Antibody Fv variants against ribosomal protein uL24

Target, bacterial large ribosomal subunit protein uL24: MHVKVGDEVQIIKGKDRPQTAEDRKQPSGKVLRVDRRSQRIIVEGKNMVWKHLRKSEANPQGGRVQREAPIPVANVMLWNEKAGKAERIHYKREDGKKVRYFKSTKTALED

Starting Fv: VH: QVQLVQSGAEVKKPGSSVKVSCKASGYSITKYSMSWVRQAPGQGLEYLGYIDAYVGIINYNEKFKGRVTITADKSTSTAYMELSSLRSEDTAVYYCARLHDDDYSEDKDNVWGQGTMVTVSS VL: DVVMTQSPLSLPVTLGQPASISCRSSQSLLDSDGDTYLNWFQQRPGQSPRRLIYKVSDRESGVPDRFSGSGSGTDFTLKISRVEAEDVGVYYCMQSDQLPPTFGQGTKLEIK

Folding the sequences together gives this model.
Amino acid sequence: MHVKVGDEVQIIKGKDRPQTAEDRKQPSGKVLRVDRRSQRIIVEGKNMVWKHLRKSEANPQGGRVQREAPIPVANVMLWNEKAGKAERIHYKREDGKKVRYFKSTKTALED
Amino acid sequence: QVQLVQSGAEVKKPGSSVKVSCKASGYSITKYSMSWVRQAPGQGLEYLGYIDAYVGIINYNEKFKGRVTITADKSTSTAYMELSSLRSEDTAVYYCARLHDDDYSEDKDNVWGQGTMVTVSS
Amino acid sequence: DVVMTQSPLSLPVTLGQPASISCRSSQSLLDSDGDTYLNWFQQRPGQSPRRLIYKVSDRESGVPDRFSGSGSGTDFTLKISRVEAEDVGVYYCMQSDQLPPTFGQGTKLEIK
């Protein structure tokens, strides 16, 4: 999967996509978790849903909390900070290793 | 050290259910997904599904959908697999396994439980 | 489902000699991210499986370098350069590119 934990992304589809021109000039958030097999990710502060906490010894009060729910990876695009916009990445080989990079700015992403 | 310890062997009648536990020690089950795999006697390996307890993603092999339920208890670091409507062909050793297969998971620990024999006989 | 076909299914080998196991998938395992998600597992008699190789050719930690993987697309090979007594067991390839992950039938390696 082309998205990794720690990447900055912008949501380009669905309810959490930037709604204004000003919001489109910023990333949506940082990737907290990825699941390659289901092609889903967790983006910090996005797709918030309520989770019901069961009463237990560790959580005697119960209740509910908001947590990020998974987003299809196809709904996001990697943020190119140098270009100030979300862009597709490309791959190249450096020292036998696959490296993600933005073609427009020739900048590599952290692996 | 990371270990996966499974519940003991079970003998079941056709039509009943079995629930196998898999306790993770040395790490929290929320850190990585947990896979379930079975092996009928003298036969190969078959994937049942996985759970990511951090995000709440559960995926089942469609072949077993409707009969398999995979859950986790974060407070005890224990994953569970329940198979219902048992048949004789469900007789197998059932494994839990922590497997990674993408670059962001730099943990080198490929860990399997010891297996749980489930025998279904009439 | 992606079908994984191994050959041979039974592999008697003389101690110290090389061994080679073939695995073929019913479709390409090359992912859109440019990686190929093909794994090799070893199951010694009476033990749980363990992974030897992931992403075609990457060895797991603690796996001896006499084990090597190669291949691309639909055609993959596990090689053991010099078979040792502890290598007895069943070897499985597995694809993890498409859900559900699927295994080959297994190759039983025995010492002659």

The site centred on a mostly basic stretch of the target from Arg33 to Ile42, with Arg36 and Arg37 in a short helix between strands. Met1, Pro70, Tyr91 and Lys98 also lined it. Below, binder residues are marked heavy or light, unmarked residues are the target's, and numbering is sequential along each chain. All structures and binding outcomes were computed, with no experiment behind them.

The first mutant made heavy V55Y and I57Y in CDR-H2 of the starting Fv, the initial incumbent. Heavy Val55 had rested against Arg33, Ile42 and Pro70, and heavy Ile57 against Asp35, Arg40 and Pro70. Predicted binding was greatly diminished. No reliable pose emerged, though two aromatic rings may have been too bulky here.

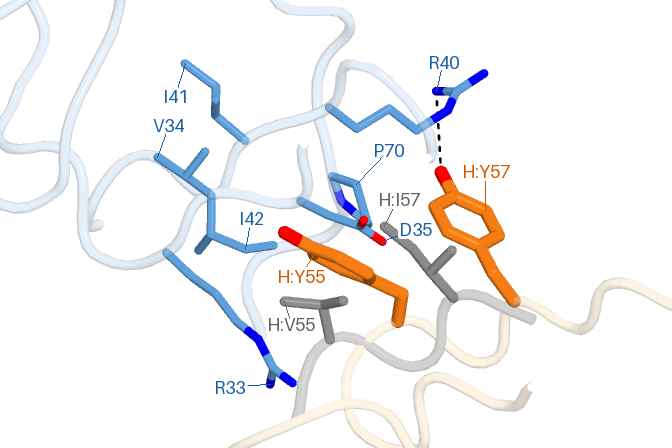
Heavy V55Y and I57Y near Arg33, Ile42 and Pro70, with old side chains gray, new ones orange and target residues blue. Here and below, any dashes link polar atoms that lie close in one sampled model; the description keeps to bonds found in a majority of the models.

Heavy Y54E and light L99T replaced side chains lying against Arg33 and Arg37, respectively. Modelled binding came out weaker than for the incumbent. The pose was uncertain, but both edits removed nonpolar surface that could cover an arginine.

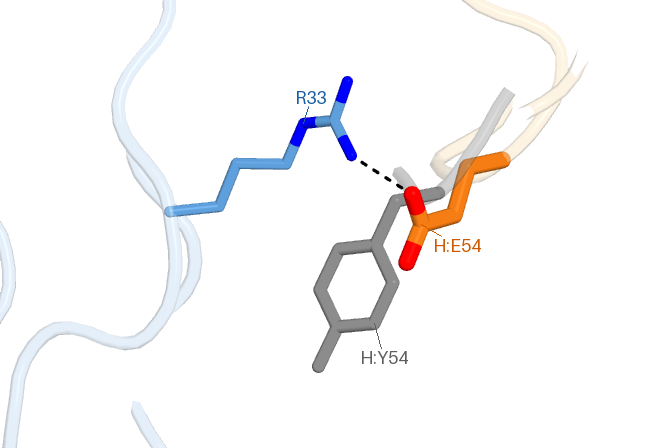
Heavy Y54E beside Arg33.

Heavy T30Q changed a residue whose backbone hydrogen-bonded to Arg33, and heavy V55R replaced the valine over Ile42 and Pro70. Introducing them sharply decreased predicted affinity. The complex could not be placed with confidence; another positive charge near Arg33 and Arg40 was a plausible cause.

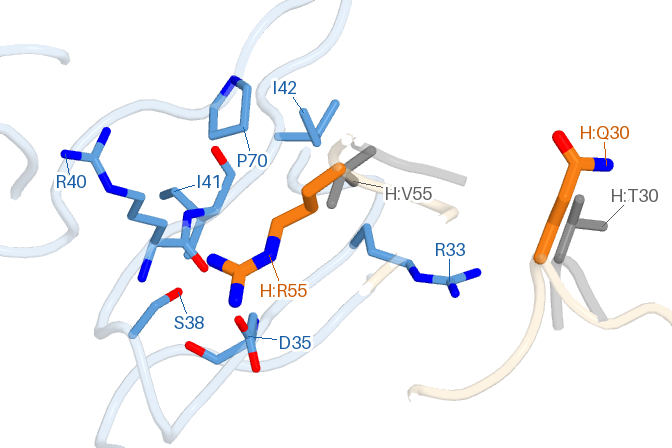
Heavy V55R and T30Q laid onto the incumbent's pose, near Arg33, Arg40 and Ile42.

Light S96D and L99Y altered CDR-L3, where the serine had made a backbone hydrogen bond to Arg36 and the leucine had leaned on Arg37. Predicted binding was enhanced, and this mutant became the incumbent. Light Asp96 kept the backbone bond and formed salt bridges with both arginines, while light Tyr99 lay against Arg37. That arginine traded hydrogen bonds with heavy Ser35 and Tyr47 for one with the backbone of heavy Leu99. Charge pairing probably helped, although neither edit was tested alone.

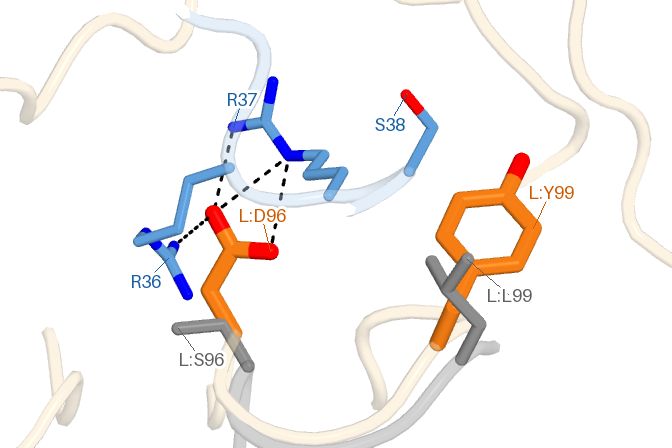
Light S96D and L99Y with Arg36, Arg37 and Ser38.

The next mutant paired heavy I57K, at the contact with Asp35, Arg40 and Pro70, with light D96Y, at the new salt bridges. Computed binding came out far weaker than for the incumbent, with no dependable pose. Tyrosine could not supply the negative charge, and lysine may have been repelled by Arg40.

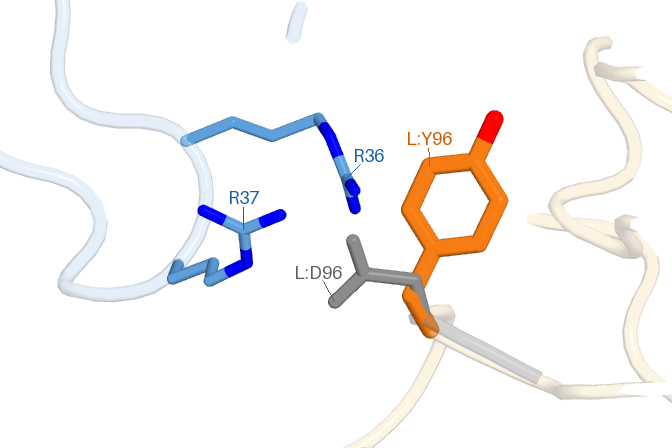
Light D96Y laid onto the incumbent's pose beside Arg36 and Arg37.

Heavy T30D and I57D put acids at the backbone contact with Arg33 and the packing contact with Asp35, Arg40 and Pro70. They greatly decreased predicted affinity and left the pose unresolved. Although the site was basic overall, heavy Asp57 would probably have faced the like charge of Asp35 while giving up nonpolar packing.

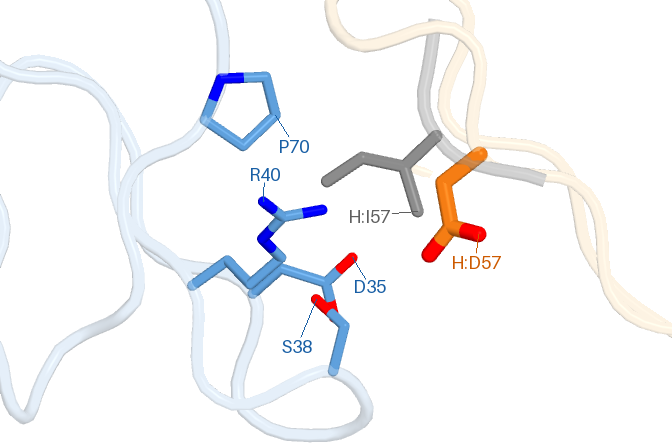
Heavy I57D near Asp35, Arg40 and Pro70.

Heavy S33T changed a serine that grazed Arg33 and Arg37. It came with light D33A, at an aspartate that lay against Met1 and hydrogen-bonded to its backbone. Predicted binding was diminished. Heavy Thr33 stayed marginal, and light Ala33 retained only a backbone bond to Lys98, so losing the hold on Met1 was the likelier cost.

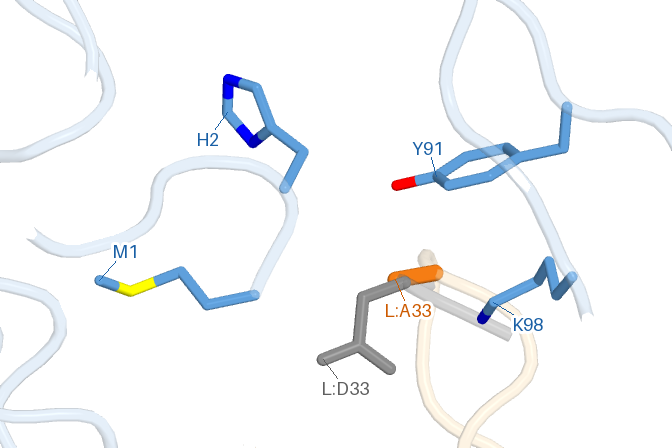
Light D33A with Met1, His2, Tyr91 and Lys98.

Light S32G removed a side chain that brushed Tyr91, and light D96W replaced the acid bridging Arg36 and Arg37. Modelled binding came out far weaker than for the incumbent. There was no trustworthy structure to inspect, but a large neutral ring presumably suited the arginine pair poorly.

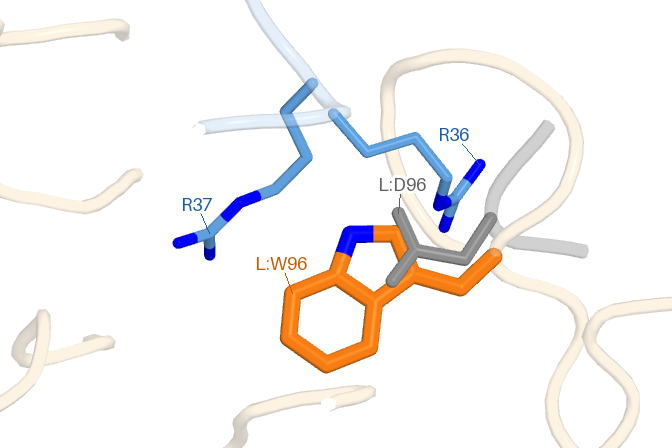
Light D96W beside Arg36 and Arg37.

Light Y37I and Y99F edited two tyrosines. The first had hydrogen-bonded to the Met1 backbone and covered Arg36, and the second had covered Arg37. The edits decreased predicted affinity. Light Ile37 still met Arg36 but lost the hydrogen bond, and light Phe99 scarcely reached Arg37. New contacts from light Asp33 to His2 and Tyr91 apparently did not compensate.

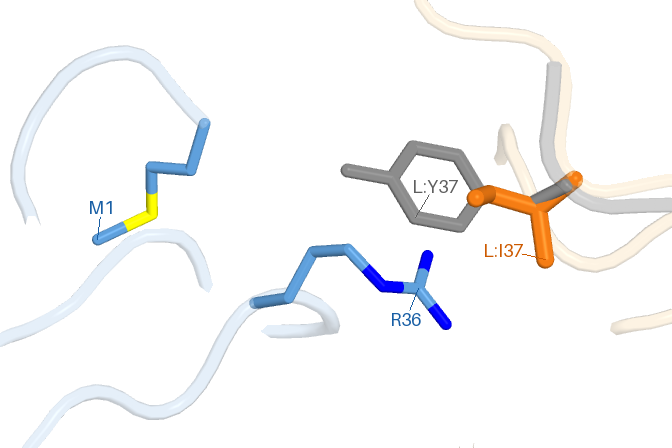
Light Y37I with Met1 and Arg36.

Heavy N59L and Y104D changed residues in only glancing contact with Ser38 and Val5, respectively. Predicted binding was enhanced, and both edits were carried forward. Heavy Leu59 now packed against Ser38, whereas heavy Asp104 had no consistent partner. The added packing or a more favorable net charge could have contributed, and the contacts did not settle which.

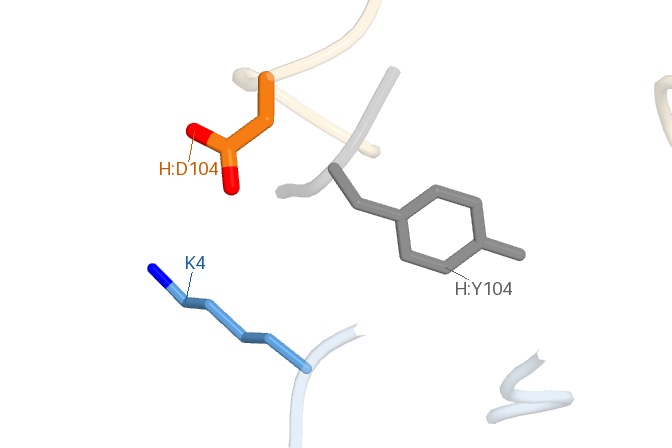
Heavy Y104D near Lys4, with the previous binder laid onto the new pose.

Light Y37K and Y99I again replaced the tyrosines over Arg36 and Arg37. Computed binding came out far weaker than for the incumbent. Both new side chains packed against their arginines, but light Lys37 lost the bond to Met1 and brought a positive charge close to Arg36, probably causing repulsion.

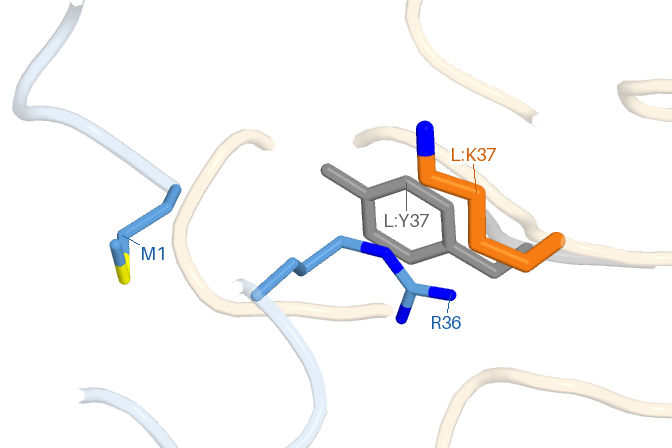
Light Y37K with Met1 and Arg36.

Light D96E lengthened the acid that paired with Arg36 and Arg37, and light Y99N removed the ring over Arg37. Introducing them decreased predicted affinity. Both salt bridges survived, but light Asn99 bonded to the Arg37 backbone in place of packing, and heavy Tyr50 lost a hydrogen bond to the Ser38 backbone. Keeping the charge was apparently not enough.

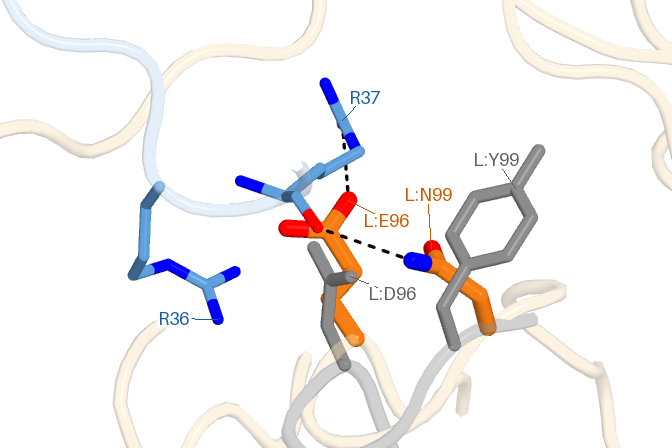
Light D96E and Y99N with Arg36 and Arg37.

Heavy K31E reversed the charge of a residue whose backbone bonded to Arg33, while light D96S returned the bridging acid to serine. Predicted binding was greatly diminished. Both positions kept their backbone bonds, but the salt bridges to Arg36 and Arg37 disappeared, as did the bond from heavy Tyr50 to Ser38. The missing acid at light 96 was the likeliest cause.

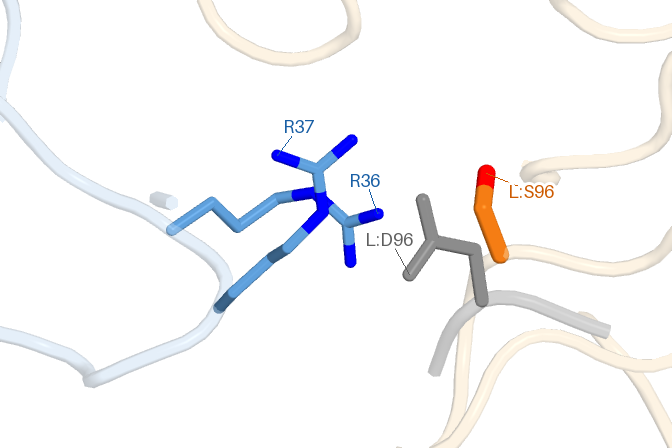
Light D96S beside Arg36 and Arg37.

Heavy V55M replaced a valine then touching Arg33 and Ile42, and light G34E replaced a glycine just within reach of Lys98. Modelled binding came out stronger, making this mutant the incumbent. Heavy Met55 kept the valine's contacts and extended to Asp35, Arg40, Ile41 and Pro70, while light Glu34 settled against Tyr91. Flexible, uncharged methionine seemed to follow the strand surface well, though either edit may have contributed.

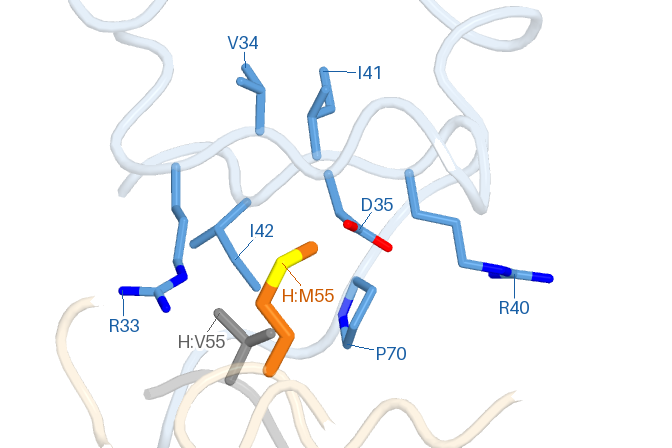
Heavy V55M with Arg33, Asp35, Arg40, Ile41, Ile42 and Pro70.

Heavy Y50H changed a tyrosine that hydrogen-bonded to Asp35 and the Ser38 backbone and lay against Asp35 and Arg37. Light Y37G removed the ring over Arg36. Together they sharply decreased predicted affinity. Heavy His50 kept only the Asp35 bond and the Arg37 packing, and light Gly37 hardly met Arg36. Heavy Ile57 also lost Asp35 and light Asp33 its bond to Lys98, suggesting a wider loosening.

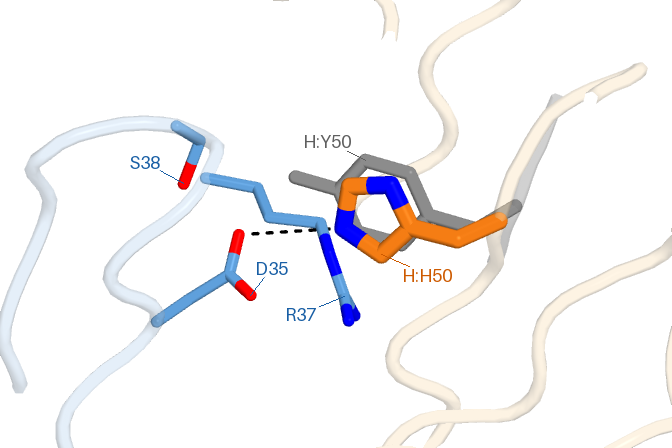
Heavy Y50H with Asp35, Arg37 and Ser38.

Heavy Y32D changed a residue at the fringe of Arg33, and heavy M55L replaced the methionine spread across the strands. Predicted binding was diminished. Heavy Asp32 remained peripheral, and heavy Leu55 missed Arg40 and Ile41, perhaps because of its shorter reach. The heavy Lys31 backbone bond to Arg33 and the light Tyr99 packing against Arg37 were also lost.

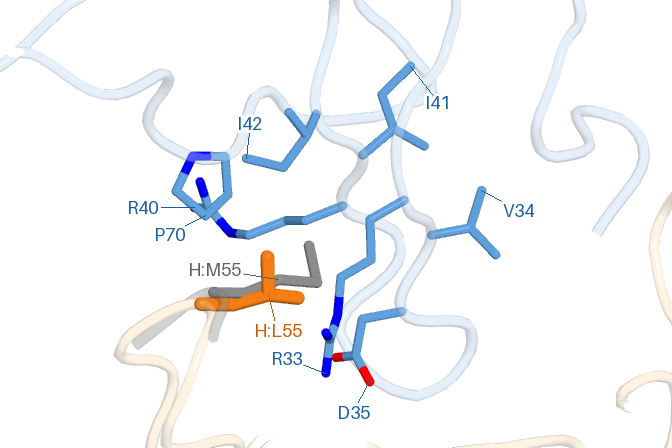
Heavy M55L with Arg33, Arg40, Ile41, Ile42 and Pro70.

The best design combined heavy V55M, N59L and Y104D with light G34E, S96D and L99Y. It had a confidently modelled interface and was predicted to bind far better than the start.

Its sequence: VH: QVQLVQSGAEVKKPGSSVKVSCKASGYSITKYSMSWVRQAPGQGLEYLGYIDAYMGIILYNEKFKGRVTITADKSTSTAYMELSSLRSEDTAVYYCARLHDDDDSEDKDNVWGQGTMVTVSS VL: DVVMTQSPLSLPVTLGQPASISCRSSQSLLDSDEDTYLNWFQQRPGQSPRRLIYKVSDRESGVPDRFSGSGSGTDFTLKISRVEAEDVGVYYCMQDDQYPPTFGQGTKLEIK

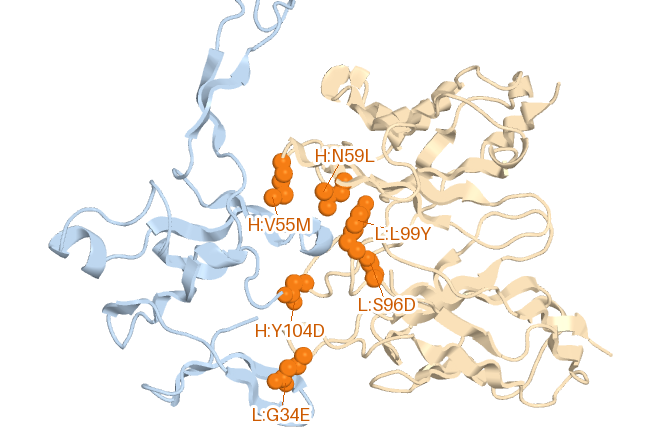
The whole final complex, with the target pale blue, the binder pale orange and side chains that differ from the start as orange spheres.

Overall, the predictions favored surrounding the target's arginines with acids and tyrosines. Light Asp96 paired with Arg36 and Arg37, heavy Asp101 with Arg36 and heavy Asp52 with Arg33, while light Tyr37 and Tyr99 and heavy Tyr50 and Tyr54 supplied packing. Light Asp33 and Asp35 held Met1 and Lys98. Along the strands and Pro70, the preference was for nonpolar, nonaromatic side chains, with methionine at heavy 55, isoleucine at heavy 57 and leucine nearby at heavy 59. The predictions disfavored rings or charges at heavy 55 and 57, neutral residues at light 96, positive charge beside Arg36 and replacement of the packing tyrosines. Because every mutant carried two edits, each single-position preference remained an inference.